The starting design was an 88-residue helical minibinder that laid its first and fourth helices against a loop-rich surface of peptide deformylase 2 from Bacillota. All structures and effects on binding described here came from computational prediction, not from experiment.

Target sequence: MALRQIRLSEDEILRKKSRPVEVVDDKIRQILDDMLDTLQNTENGAAIAAPQVGILKQLVVIATGEDIIKLVNPKIVKKEGEQEVVEGCLSIPNVYGKLKRPKKVTVEALNENGEKITLTGEGFLAKCFCHEIDHLDGILFTDLVTEYIK

Starting design: SRRRLFRIISRQEEIVRRMAENVPGASFVRRFLRRAERKVRRGEITAEELIRELKEEREEAIRRFPEDASFYRWVLSKAIYLVRKVAQ

A model of the two together, with the target as the first chain:
Amino acid sequence: MALRQIRLSEDEILRKKSRPVEVVDDKIRQILDDMLDTLQNTENGAAIAAPQVGILKQLVVIATGEDIIKLVNPKIVKKEGEQEVVEGCLSIPNVYGKLKRPKKVTVEALNENGEKITLTGEGFLAKCFCHEIDHLDGILFTDLVTEYIK
Amino acid sequence: SRRRLFRIISRQEEIVRRMAENVPGASFVRRFLRRAERKVRRGEITAEELIRELKEEREEAIRRFPEDASFYRWVLSKAIYLVRKVAQ
Repeated sequence: MALRQIRLSEDEILRKKSRPVEVVDDKIRQILDDMLDTLQNTENGAAIAAPQVGILKQLVVIATGEDIIKLVNPKIVKKEGEQEVVEGCLSIPNVYGKLKRPKKVTVEALNENGEKITLTGEGFLAKCFCHEIDHLDGILFTDLVTEYIK
Repeated sequence: SRRRLFRIISRQEEIVRRMAENVPGASFVRRFLRRAERKVRRGEITAEELIRELKEEREEAIRRFPEDASFYRWVLSKAIYLVRKVAQ
């Protein structure tokens, strides 16, 4: 497993759409593991998307505790409620802003073994899902910010 | 090292300050982090003791503020992970 370079906001790769994975194989699993190692080596990251490490594939890793969530081809299939959140991004260091997200989201994806999974997240986890899946569409949280935090 | 432990705790306190404006319990967790930061600065706590205190605070924050469990789990688990790496 290897640390990968986190791409910063000026990098045009962050604005490109990521392609779906057709087969979850050992190469995809290695990318997910590298993303996890890269995320865990950060001082403040909760989640990371593949474009942030220079890979235009629909891959997301979330590590908000002892549980690790690895998602392949994730899609939000249900959104409920609304919350105001503060977000930051590993690709946009030292920038934080307020924006609105669903309070609860349901995500369908494949796990690292290619098996279909469905996950529901609330609060902080819901915003993590939204933030990372936006990266797969070339959307940065700064596109949605209503007020920046000093 | 003591300097590295200090940076880890100080960063986590700053993250709670910036990201938790609307999260109940933020001041509770920040007070803990500032106390831990001071113990580290003064050399009054080992990495292993700090990990134990972080785990205890994580469980207490989740118990007291269950609606925000994922946020506190993240912030304090990240701190635990980073302190473990320094201790190795």

On the binder's fourth helix, W74 lay among the target's N44, G45, A46, T64 and F124, while K78 hydrogen-bonded to the target backbone at L39, T42 and G45. The first helix ran past target residues E43, N44, V86 and Y96. Each change was made to the baseline, meaning the best design up to that point.

## Design 1: V23M

V23M, in a binder loop, was predicted to boost binding. Neither valine nor methionine kept a steady contact with the target, so the contacts did not explain the gain. M23 entered the baseline.

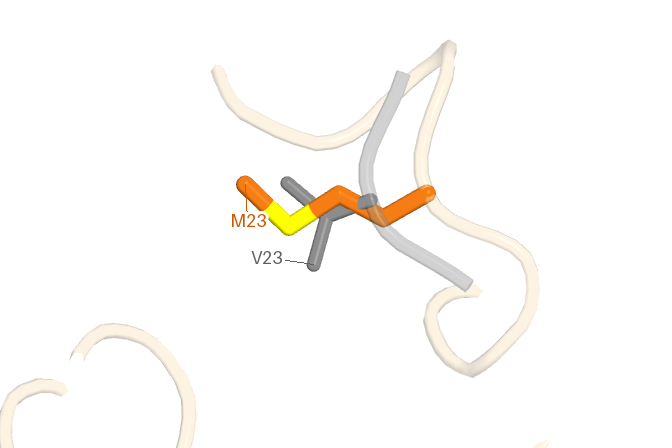
V23M, with the old side chain in gray and the new in orange; target residues, blue in close-ups, are too distant to appear here. Here and below, any dashes link polar atoms that lie close in one sampled model; the text goes by what most predictions agree on, which may be fewer bonds.

## Design 2: A36Q

With A36Q, predicted affinity was essentially unchanged. This position on the binder's second helix made no lasting contact with the target as either alanine or glutamine. The baseline kept A36.

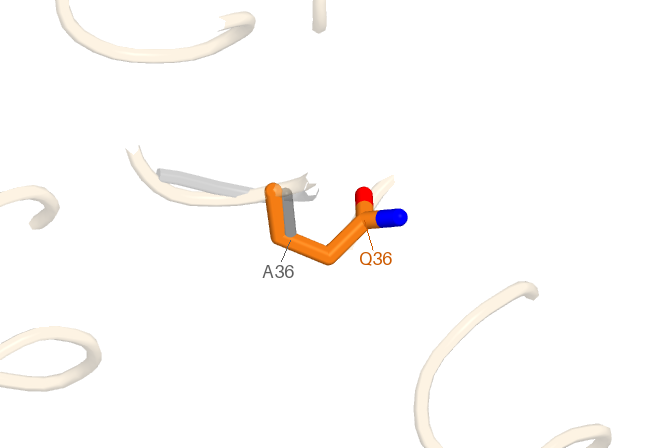
A36Q, with no target residue near enough to be drawn.

## Design 3: R11A

The R11A design was predicted to bind about as well as the baseline. Arginine, on the first helix, had formed a salt bridge with the target's E43, which alanine only grazed. Meanwhile the binder's Q12 gained a hydrogen bond to the E43 backbone. Either the salt bridge was worth little or the new bond offset its loss. The change was not kept.

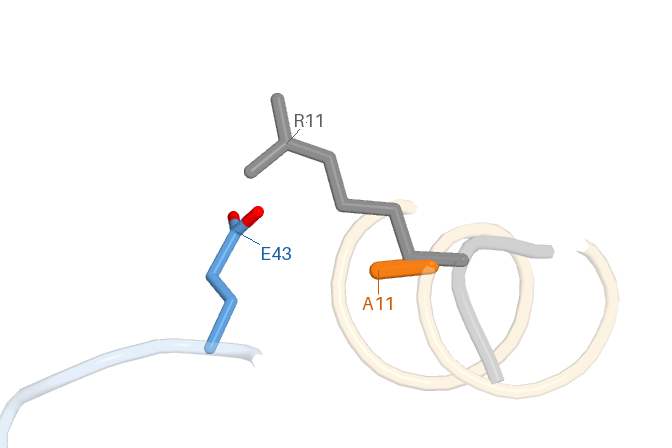
R11A beside the target's E43.

## Design 4: E21R

Reversing a charge with E21R made little difference to predicted affinity. The loop glutamate had paired with the target's K98; arginine put a positive charge near that lysine but also rested against the target's I149. These effects may have cancelled, or both may have been minor. E21 stayed.

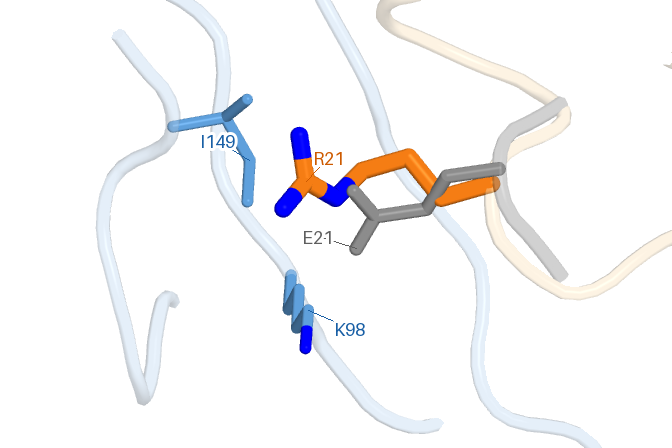
E21R with target residues K98 and I149.

## Design 5: W74E

Predicted affinity decreased sharply with W74E. Glutamate still reached the target's A46, T64 and F124, but lost tryptophan's contacts with N44 and G45 and the hydrogen bonds to the G45 and T64 backbones. A smaller, charged side chain was probably a poor substitute for a broad ring that could both fill this site and donate a hydrogen bond. The bond from binder Q12 to target E43 appeared again without making up the loss, and W74 was retained.

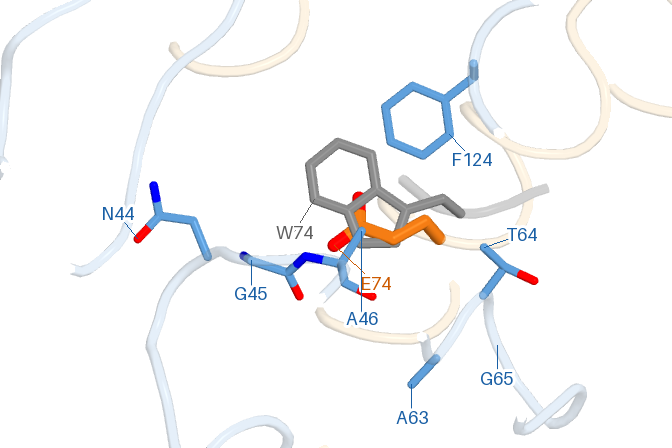
W74E among the target's N44, G45, A46, T64 and F124.

## Design 6: R11V

R11V increased predicted affinity and was carried forward. Valine gave up the salt bridge but stayed in contact with the target's E43, whose backbone again bonded to the binder's Q12. Alanine had allowed that same bond with no net benefit, so the advantage plausibly came from valine's branched side chain fitting against a residue that alanine could scarcely reach.

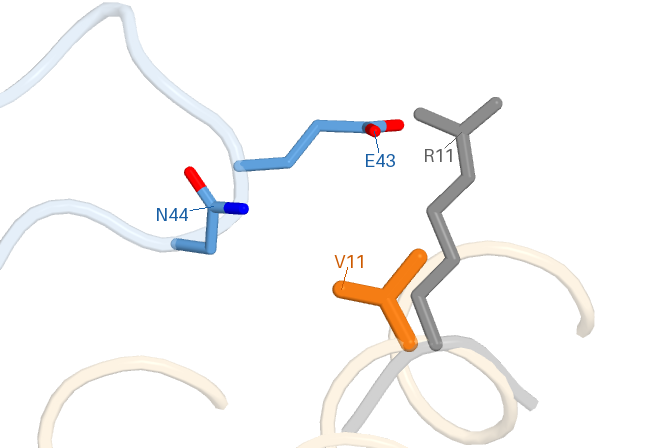
R11V next to target residues E43 and N44.

## Design 7: V11Y

Enlarging the same position with V11Y was predicted to diminish binding. Tyrosine kept the contact with the target's E43, and also touched and hydrogen-bonded to N44. Elsewhere, binder I15 met target Y96, and binder E67 paired with target K103. These added contacts did not explain the decline, though the bulky ring may have been awkward to accommodate. V11 remained.

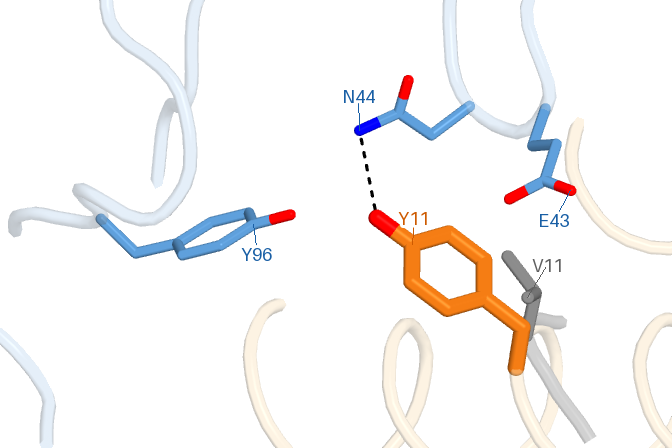
V11Y with the target's E43, N44 and Y96.

## Design 8: K78Q

The design carrying K78Q was predicted to bind worse. Lysine had lain along the target's E43 and N44, hydrogen-bonding to the T42 side chain and the backbone of L39, T42 and G45. Glutamine kept only the T42 backbone bond, and binder R73 lost contact with target G65. A shorter, neutral amide apparently could not gather these acceptors as lysine's ammonium group had. The change was dropped.

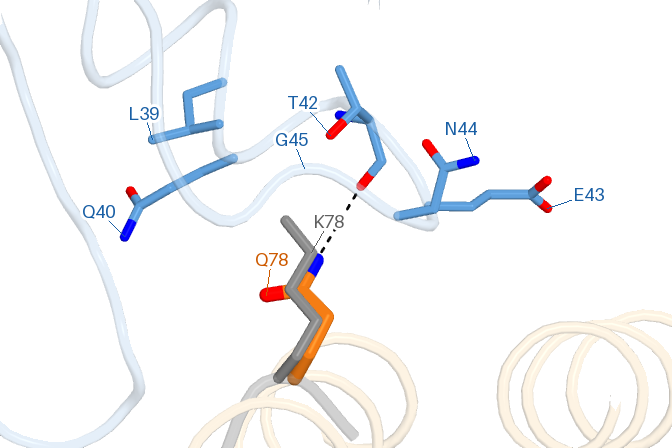
K78Q beside target residues L39, Q40 and T42 through G45.

## Design 9: S77A

S77A left predicted binding about where it was. Serine, on the fourth helix, had sat against the target's G65, whereas alanine only brushed it, suggesting that the hydroxyl contributed little. The baseline retained serine.

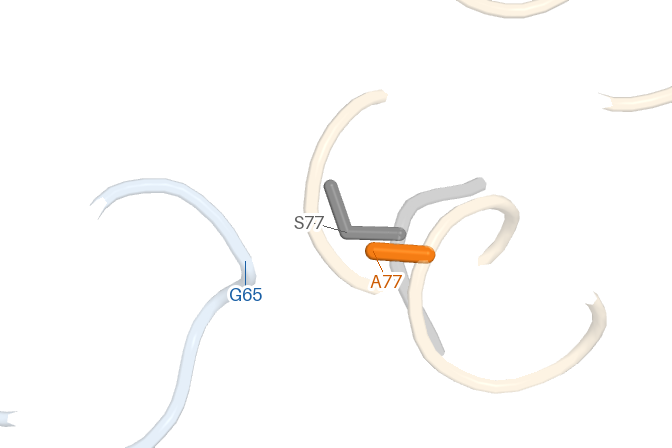
S77A opposite the target's G65.

## Design 10: F71M

Predicted affinity decreased with F71M. Both side chains reached from the fourth helix to the target's F124, so the difference may have lain in the quality of that contact: a rigid aromatic ring can meet another ring more favorably than a flexible methionine does. F71 was kept.

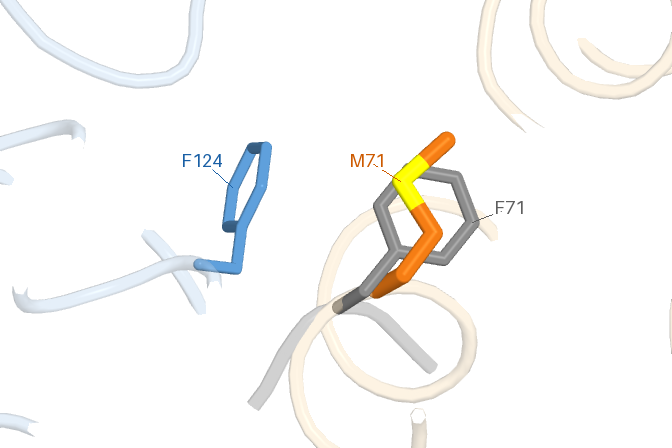
F71M against the target's F124.

## Design 11: N22Q

N22Q had no appreciable effect on predicted binding. The longer amide turned a marginal contact between this binder loop and the target's E84 into a hydrogen bond. Such bonds often yield little when water can satisfy both partners, as may have happened here. The change was not adopted.

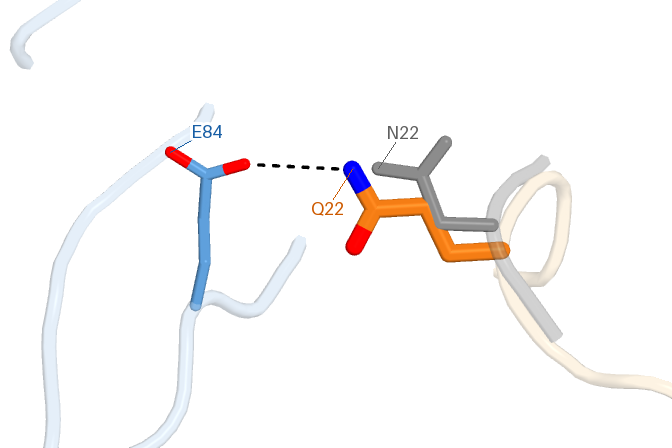
N22Q near the target's E84.

## Design 12: K78V

K78V was predicted to diminish binding severely. Valine, short and nonpolar, made none of lysine's hydrogen bonds and only skimmed the target's E43. Binder residues M19 and Y81 also lost their contacts with target V86 and Q40, respectively, although binder E67 gained a salt bridge to target K103. The scattered losses suggested that lysine helped seat the binder as a whole, and it stayed in the baseline.

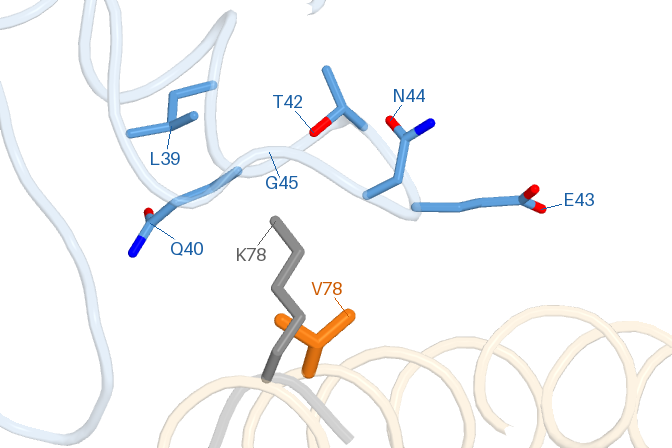
K78V with the target's L39, Q40 and T42 through G45.

## Design 13: R17W

With R17W, the binder was predicted to bind much as before. Arginine, on the first helix, had only just reached the target's K150, and tryptophan found no steady partner. The neighboring R18 gained a hydrogen bond to the K150 backbone without evident benefit. R17 was left in place.

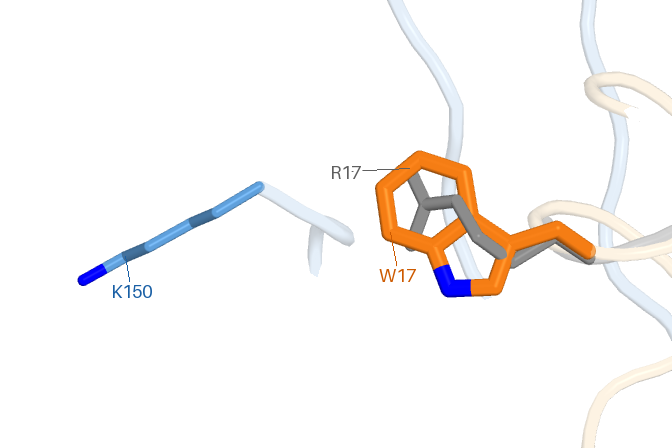
R17W and the target's K150.

## Design 14: R18I

The R18I design was predicted to bind better and became the baseline. Both side chains leaned from the first helix onto the target's Y96. Since the partner was unchanged, a reasonable inference was that compact, nonpolar isoleucine suited the aromatic surface better than flexible, charged arginine.

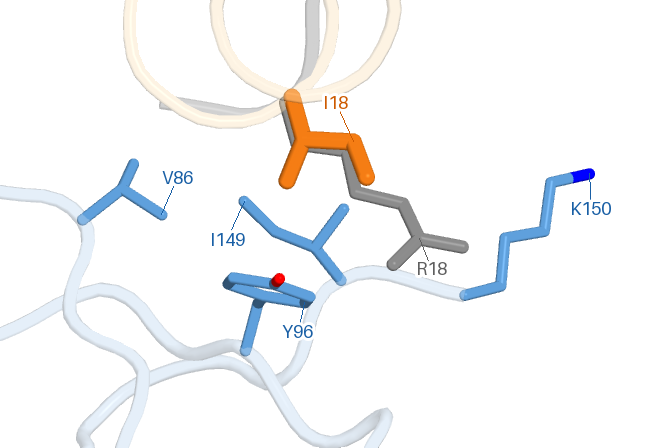
R18I with target residues V86, Y96, I149 and K150.

## Design 15: K78R

K78R, which preserved the positive charge, decreased predicted affinity. Arginine kept the backbone bonds to the target's L39 and T42 and engaged Q40, but gave up the bond to G45 and the contacts with E43 and N44. Binder Q12 and W74 also lost their bonds to the target backbone at E43 and G45, respectively. The broader guanidinium group seemed to disturb the surrounding network, and lysine was retained.

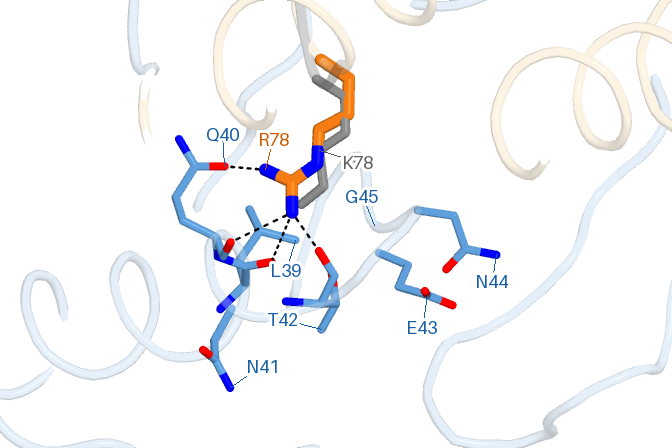
K78R alongside target residues L39 through G45.

## Design 16: N22G

Predicted affinity held roughly steady with N22G. Glycine removed asparagine's faint contact with the target's E84. Together with the glutamine result, this suggested that the contact mattered little. N22 stayed.

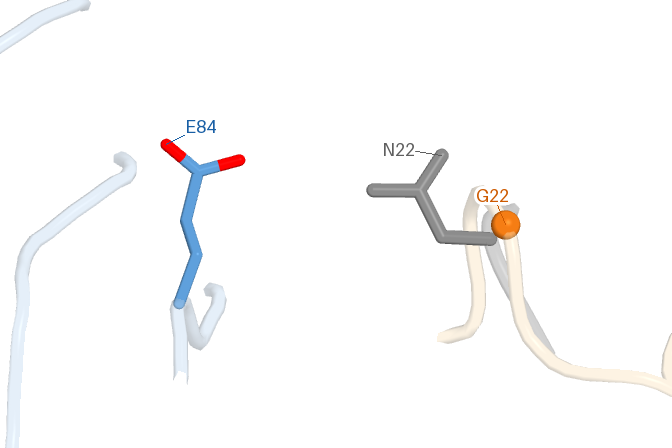
N22G with the target's E84.

## The final design

The best design overall was design 14, which combined V23M, R11V and R18I. It was predicted to bind far better than the starting design, and its interface was modelled with confidence.

Final sequence: SRRRLFRIISVQEEIVRIMAENMPGASFVRRFLRRAERKVRRGEITAEELIRELKEEREEAIRRFPEDASFYRWVLSKAIYLVRKVAQ

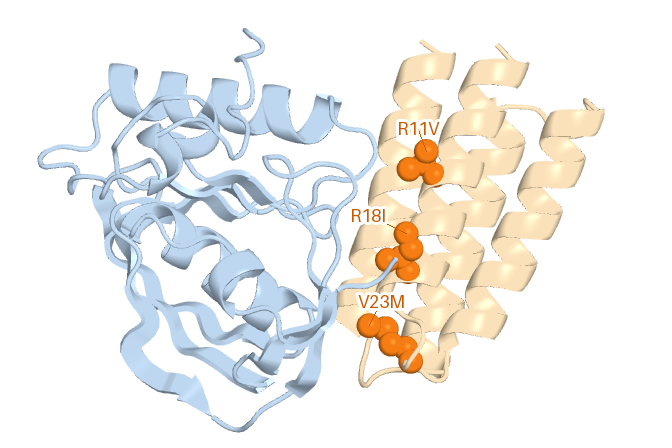
The final complex, with the target in pale blue, the binder in pale orange and the side chains that differ from the start as orange spheres.

## What the target wanted from a binder

The predictions favored an interface anchored by the binder's fourth helix. Position 74 called for tryptophan between the target's G45, T64 and F124, and position 71 for phenylalanine over methionine against F124. Position 78 called for lysine bonded to the target backbone at L39, T42 and G45; even arginine fell short. The changes most to be avoided were an acid at 74 and a short nonpolar residue at 78.

On the first helix, the predictions favored compact, branched, nonpolar side chains: valine at 11 against the target's E43, in preference to alanine, arginine or tyrosine, and isoleucine at 18 against the target's Y96. Methionine at binder position 23 was also favored, for no reason visible in the contacts. The changes tried at binder positions 17, 21, 22, 36 and 77 mattered little, and an added hydrogen bond or salt bridge was not in itself a sign of higher predicted affinity.